# Shaping a nanobody against ribonuclease H

The target is bacterial ribonuclease H, an enzyme that cleaves the RNA strand of RNA–DNA hybrids.

Target sequence: MKSVKLFSDGSCLGNPGAGGWAYILQYGDAIKKASGAEAMTTNNQMELTAAIMGLSALKQPCRVELFTDSEYVVKAISSWLAKWVATDFKGKKNADLWRRYLAAAAPHEIKASWVKGHAGHPQNEECDAMARAAAEAIKG

Starting nanobody: QLQLVESGGGLVQAGGSMRLSCAASRNIYKYFMGWHRQAPGKQRELVAKIVNRVTDYADSVKGRFTISRDNTKNTVYLQMNSLKVEDTAVYYCAADHLVSKEDYWGQGTQVTVSS

Predicted complex (target, then binder):
């Protein structure tokens, strides 16, 4: 099973408002980058979408180290999601996106790591810039 | 569609153990997988569910039953320990697709716990 690093970031110009997501996948010297935008979304939705899109780009089961500055994403993946699944997401926002996350994550082994700010992780700084650019482009 | 075939049921004495298997006709990565049971004259009830590595159980079976899956074999298991007469039921495997929410059911396997 290959070990890959996934860097993700989401950005939203209002909350709600125009938003963008971006990821960087890294395996040795191989790098894949992508971004996208949503016209009406939230910060948490873009942070989660970035992780979903990065995981969905993997072509085989991997051991994934996910780096994000989203405490929402890290805490959910590391702890909260177990309880939310048990209650079928009763009373929880973003249930459909979390179901998409579970589908994208299913073949992989995932460890989420919180990045305090962007210091020490130039890939997360790049994801932030890509996500903001995508959000600005769709805002018009 | 997805086909589910249960096996492993039969007769067992109270206090005994049994493992049920549910073989799927294709990969199960994108499904909520679960075991339900229906005792004579009762409504079908959820026993255990699994998605990715997250599991949950009915209170009546916690600590005695363990759900697991092997994605390479497209198979879900229910390990049943410390069986009681009240565990007697037809056990059904079920799959609920995470995104489309289509659901699929097996034909069931009888588990009979004798005292």
């Amino acid at each position: 099973m290959k070990s890959v690093k996934l860097f993700s970031d989401g950005s939203c110009l209002g909350n709600p408002g125009a938003g963008g997501w971006a990821y960087i996948l890294q395996y040795g010297d191989a790098i894949k980058k992508a971004s996208g935008a949503e016209a009406m979304t939230t910060n948490n939705q873009m942070e989660l979408t970035a992780a979903i899109m990065g995981l969905s780009a993997l072509k085989q089961p991997c051991r994934v180290e996910l780096f994000t500055d989203s405490e929402y994403v890290v805490k959910a993946i590391s702890s909260w999601l177990a309880k939310w699944v048990a209650t079928d997401f009763k009373g929880k926002k973003n249930a459909d996106l979390w179901r998409r996350y579970l589908a994208a994550a299913a073949p992989h082994e995932i460890k989420a790591s919180w990045v305090k700010g962007h210091a020490g992780h130039p890939q997360n700084e790049e994801c932030d810039a890509m996500a903001r650019a995508a959000a600005e482009a769709i805002k018009g | 569609q997805l086909q589910l075939v249960e096996s492993g049921g039969g007769l067992v004495q109270a206090g005994g153990s049994m493992r049920l298997s549910c073989a799927a006709s294709r990969n199960i990565y994108k499904y909520f997988m679960g075991w339900h049971r229906q005792a004579p004259g009762k409504q079908r009830e959820l026993v255990a569910k699994i998605v990715n590595r997250v599991t949950d159980y009915a209170d009546s079976v916690k600590g005695r039953f363990t759900i697991s899956r092997d994605n390479t074999k497209n198979t879900v298991y229910l390990q049943m320990n410390s069986l009681k007469v009240e565990d007697t039921a037809v056990y059904y495997c079920a799959a609920d697709h995470l995104v489309s929410k289509e659901d699929y059911w097996g034909q069931g396997t009888q588990v009979t716990v004798s005292s």

The site is largely helical, spanning target L81 to D88 and D96 to E109. Numbering is sequential along each chain. All structures and binding effects here are computed and would need confirming by experiment. Each variant is built on the template, the best design so far.

## 1. L98F

Binder L98, in CDR3, rests against target L102 and A103. Would L98F likely compromise the binder's hold?

Result: Yes, severely, by prediction. No reliable pose emerges; perhaps the ring fits this spot poorly.

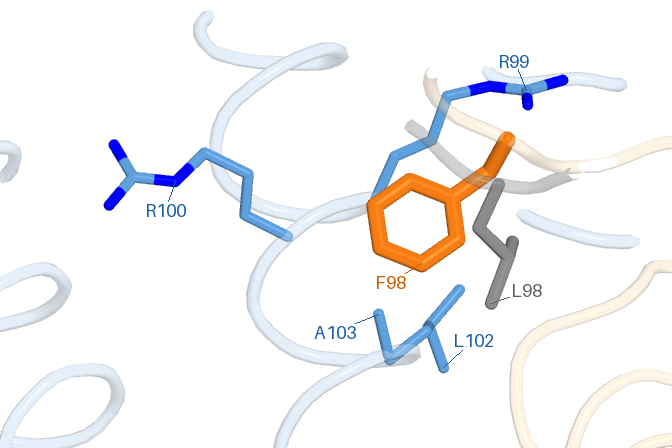
L98F overlaid on the template's pose near target L102 and A103, with the old side chain gray, the new orange and target residues blue. Here and below, any dashes link polar atoms that lie close in one sampled model; only those that persist from model to model count as bonds in the text.

## 2. N52L

Binder N52, in CDR2, hydrogen-bonds to the target's L102 backbone and touches A106. Would N52L make the binder better?

Result: Probably not; it looks worse. The pose becomes uncertain, possibly because leucine's side chain cannot form that bond.

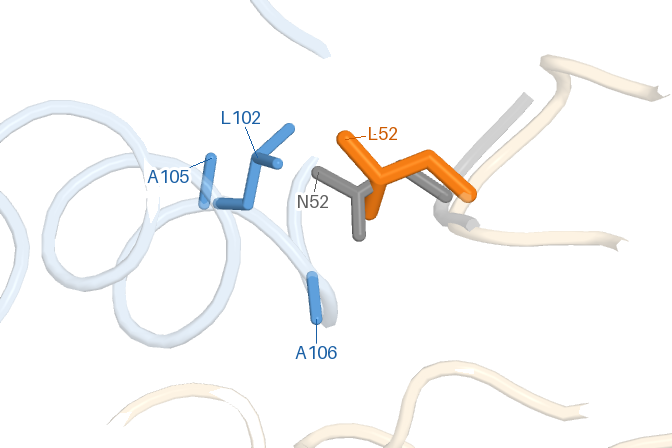
N52L beside target L102 and A106.

## 3. Y29L

Binder Y29, in CDR1, lies against target A106 and P107. Does Y29L compromise recognition?

Result: No, predicted recognition improves, and this becomes the template. Leucine keeps both contacts, suggesting that a smaller aliphatic group suits this nonpolar patch.

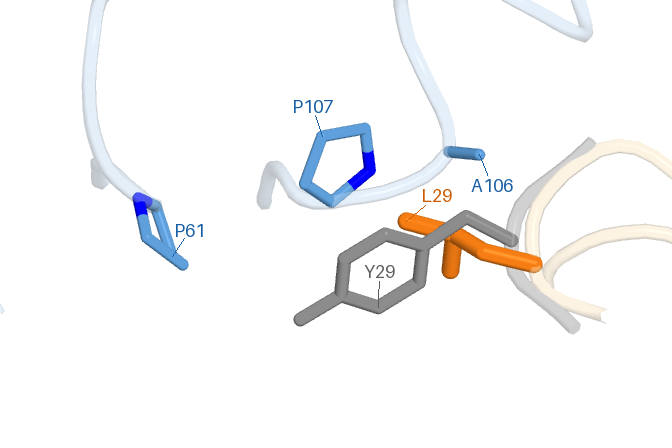
Y29L beside target A106 and P107.

## 4. V51W

Binder V51, in CDR2, touches target V85. If V51W were made, would binding suffer?

Result: Yes, predicted binding suffers greatly. There is no dependable pose, and tryptophan may be too bulky.

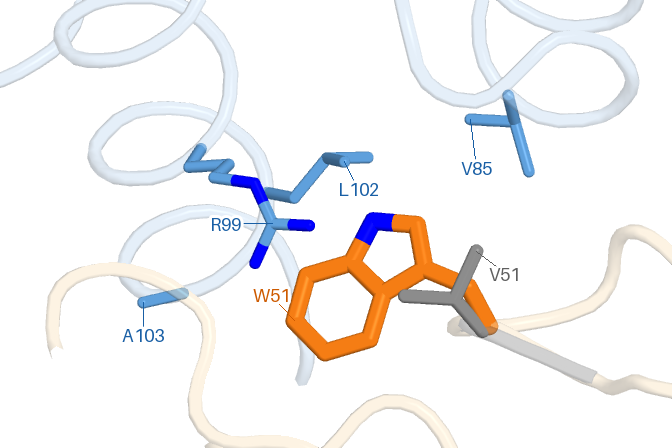
V51W overlaid on the template's pose near target V85 and L102.

## 5. K49Y

Binder K49, in CDR2, hydrogen-bonds to the backbone of target V85 and A86 and leans on A86. Is K49Y predicted to improve on the template?

Result: No, it is a large step backward, with an uncertain pose. Tyrosine probably cannot reach backbone oxygens as lysine's flexible side chain does.

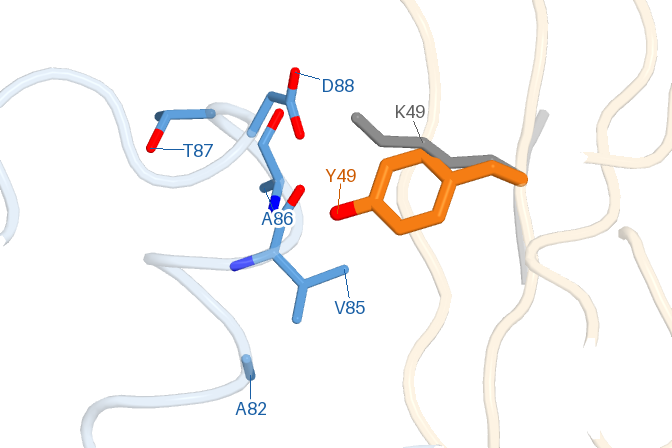
K49Y beside target V85 and A86.

## 6. L29I+D96E

Binder L29 touches target A106 and P107, while the binder's D96, in CDR3, forms a salt bridge with target R99. Does L29I+D96E favor or disfavor binding?

Result: It favors predicted binding, and both mutations join the template. The same contacts persist. Isoleucine may fit more snugly, or glutamate reach more comfortably, but neither can be credited alone.

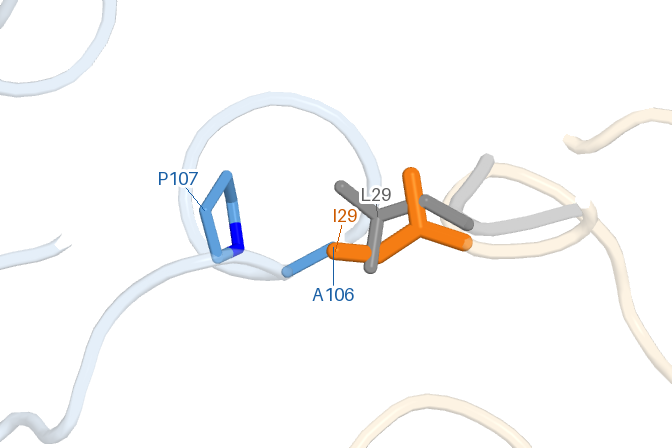
L29I beside target A106 and P107.

## 7. V54I

Binder V54, in CDR2, sits against target A82 and V85. Would V54I loosen the binder's hold?

Result: Unlikely; the modelled hold tightens, and V54I is kept. Isoleucine also reaches target L81, probably burying more hydrophobic surface.

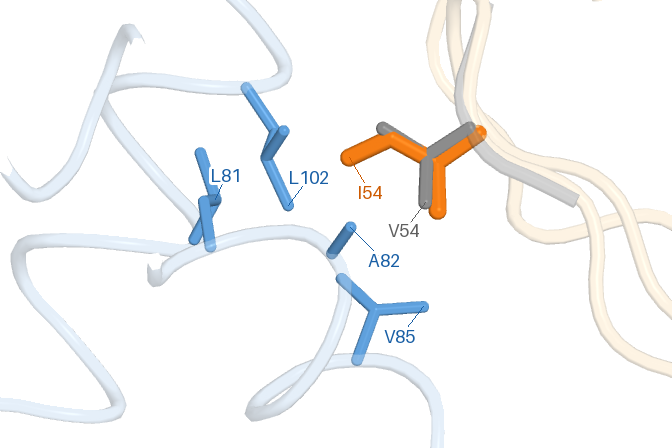
V54I beside target L81, A82 and V85.

## 8. K101S

Binder K101, in CDR3, forms a salt bridge with target D96 but also lies against the like-charged target R99. Would K101S make the binder better?

Result: Probably not; it looks worse. Serine only grazes R99. Losing the bridge seems to outweigh any relief from repulsion.

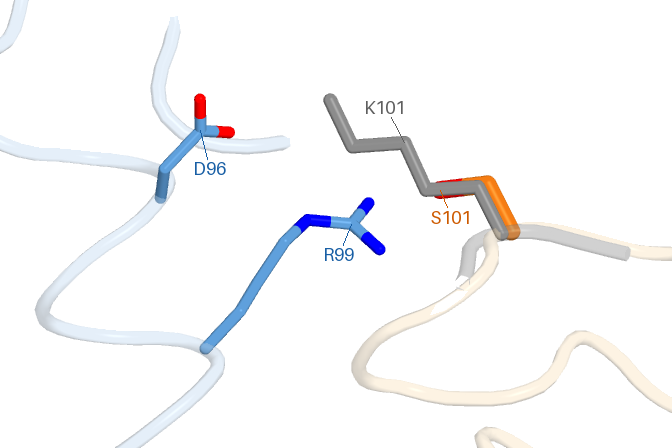
K101S beside target D96 and R99.

## 9. N52H+L98G

Binder N52 bonds to the target's L102 backbone and touches L102 and A106. Binder L98 touches target L102 and A103, and its backbone hydrogen-bonds to target R99. Does N52H+L98G compromise recognition?

Result: Yes, predicted recognition is badly compromised, with no trustworthy pose. Histidine may disrupt a hydrogen bond and glycine removes a hydrophobic side chain; their effects cannot be separated.

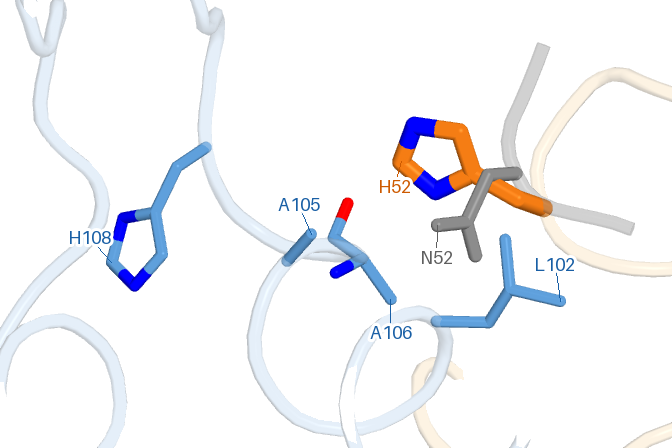
N52H beside target L102 and A106.

## 10. N52F

The template retains N52, bonded to the target's L102 backbone and touching L102 and A106. If N52F were made, would binding suffer?

Result: Yes, computed binding falls sharply. Phenylalanine touches both residues but loses the hydrogen bond, and binder R53 loses its salt bridge to target E109. Packing apparently cannot replace these polar links.

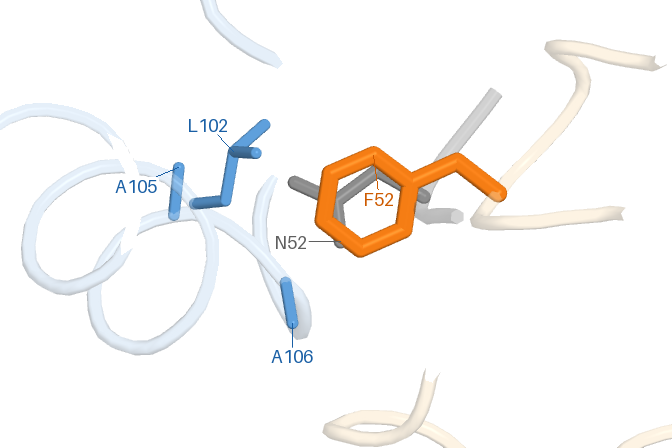
N52F beside target L102 and A106.

## 11. D56V

Binder D56, in CDR2, rests on target A86. Is D56V predicted to improve on the template?

Result: Yes, and it is carried forward. Valine touches target V85 as well as A86, although binder K49 loses its A86 contact. These nonpolar neighbors probably suit valine better than a carboxylate, which is costly to shield from water.

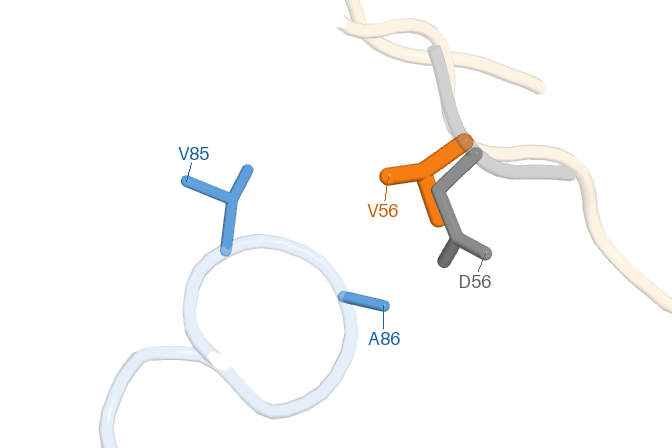
D56V beside target V85 and A86.

## 12. L98H

Binder L98 meets target L102 and A103 with its side chain and target R99 with its backbone. Does L98H favor or disfavor binding?

Result: It strongly disfavors predicted binding. Histidine keeps those contacts, so they alone do not explain the drop. A polar ring may suit the patch poorly, and binder E96 now lies near the like-charged target D88.

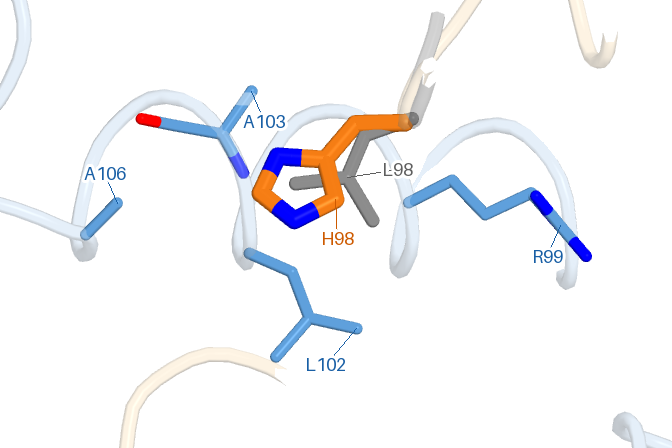
L98H beside target R99, L102 and A103.

## 13. V51L

Binder V51 now touches both V85 and L102 of the target. Would V51L likely compromise the hold?

Result: Yes, the predicted hold is far weaker. Leucine keeps only L102, binder N52 loses its hydrogen bond, and binder F32 leaves target R99. The different branching may displace these neighbors.

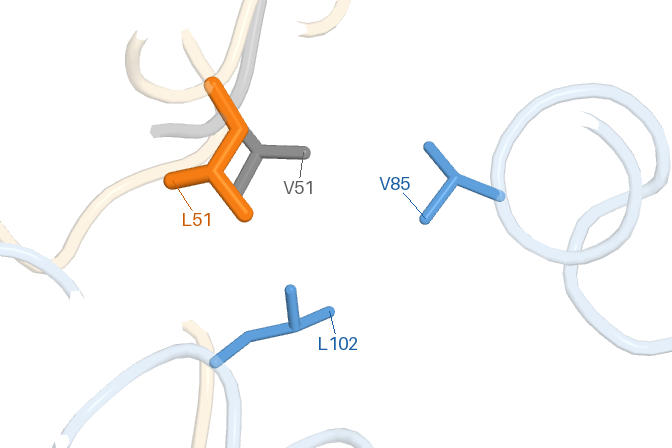
V51L beside target V85 and L102.

## 14. V51Y

The template still has V51 against target V85 and L102. Would V51Y make the binder better?

Result: Probably not; it looks worse. Tyrosine leaves V85, touches target L102 and A106, and bonds to the L102 backbone, while binder N52 switches to the A106 backbone. The new arrangement apparently does not repay what is lost.

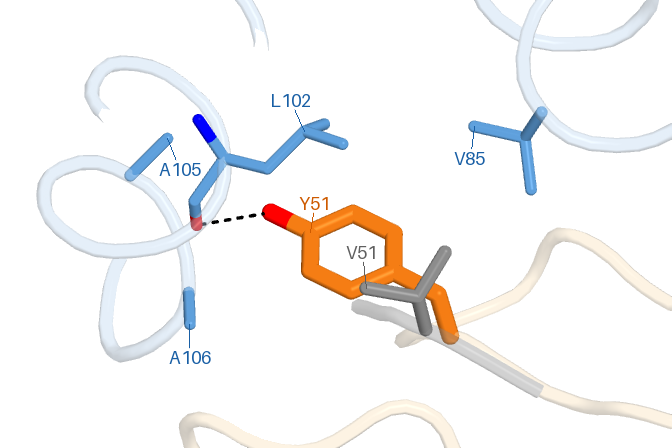
V51Y beside target V85, L102 and A106.

## 15. K30H+K49E

Binder K30, in CDR1, touches target A103; binder K49 touches target V85 and bonds to its backbone. Does K30H+K49E compromise recognition?

Result: Yes, predicted recognition is much poorer, and the pose is unresolved. Glutamate cannot donate lysine's hydrogen bond, a plausible cause, though K30H may contribute.

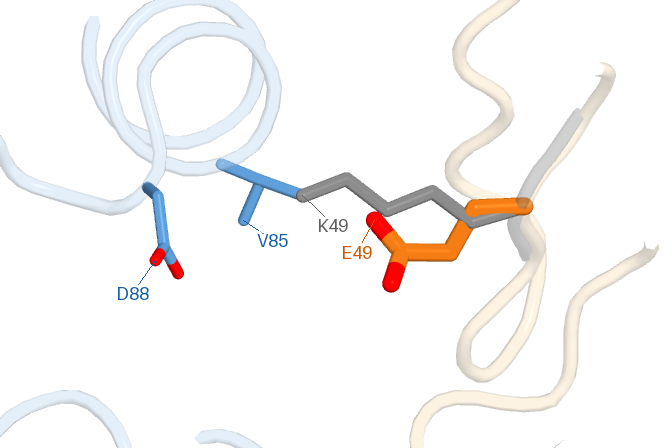
K49E overlaid on the template's pose near target V85 and D88.

## 16. V51I

Binder V51 spans target V85 and L102. If V51I were made, would binding suffer?

Result: Yes, binding is expected to suffer. Isoleucine keeps only V85, and binder E96 approaches the negative target D88. Even one added carbon seems to disturb the fit.

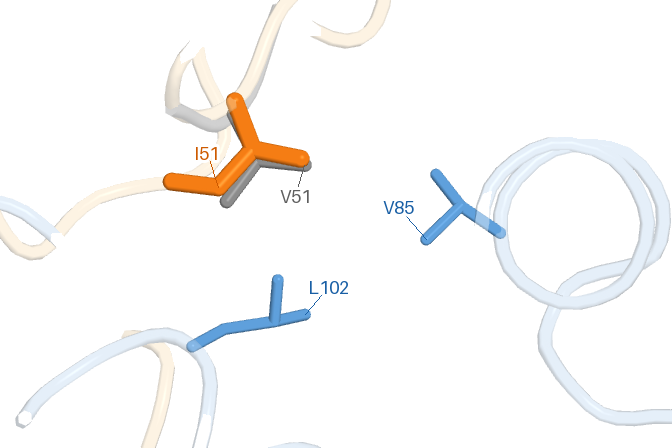
V51I beside target V85 and L102.

## 17. N52S

Binder N52 nestles against target L102 and A106, bonding to the L102 backbone. Is N52S predicted to improve on the template?

Result: No, it is a step backward. Serine makes no lasting contact, and binder V51 loses target L102. Although polar, serine is probably too short.

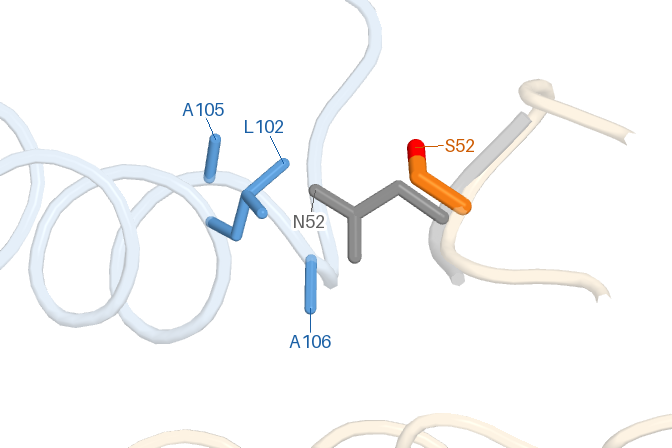
N52S beside target L102 and A106.

## 18. E96D+K101D

Binder E96 forms a salt bridge with target R99; binder K101 forms one with target D96 and also touches R99. Does E96D+K101D favor or disfavor binding?

Result: It heavily disfavors computed binding. Both bridges vanish: binder D96 merely brushes target R99, and binder D101 has no stable contact. Shorter reach and reversed charge may both contribute.

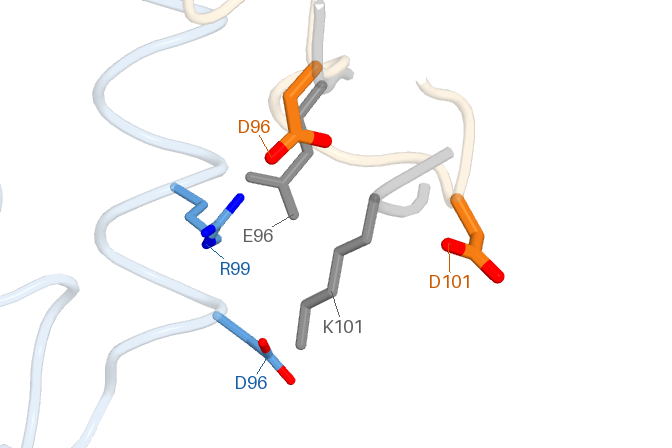
E96D+K101D beside target D96 and R99.

## What the target wants

The best design is variant 11, carrying Y29I+V54I+D56V+D96E. It is predicted to be far better than the start, and its interface is modelled with confidence.

Final sequence: QLQLVESGGGLVQAGGSMRLSCAASRNIIKYFMGWHRQAPGKQRELVAKIVNRITVYADSVKGRFTISRDNTKNTVYLQMNSLKVEDTAVYYCAAEHLVSKEDYWGQGTQVTVSS

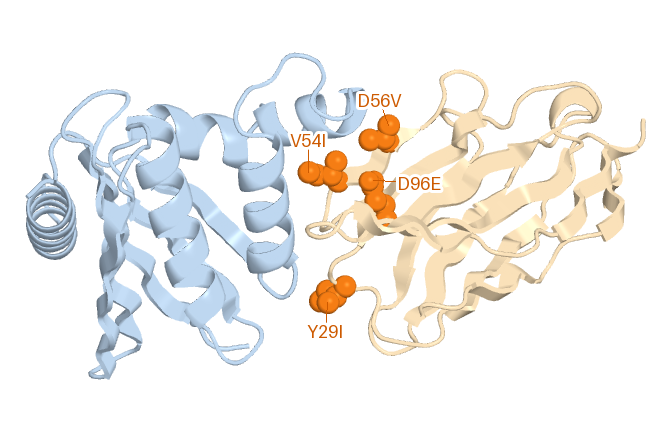
The final complex, with the target pale blue, the binder pale orange and side chains that differ from the start as orange spheres.

The predictions favor aliphatic side chains on the target's nonpolar surface: binder I29 on target A106 and P107, I54 on L81, A82 and V85, V56 on V85 and A86, and L98 on L102 and A103. At binder position 51, valine outperforms every larger replacement tried.

They also favor polar side chains with suitable reach. Binder K49 and N52 donate hydrogen bonds to the target backbone, while binder E96, K101 and R53 pair with target R99, D96 and E109, respectively, although R53 is never varied.

The predictions argue against enlarging binder V51, placing rings at binder positions 49, 52 or 98, and giving up the hydrogen bond of N52 or the salt bridge of K101.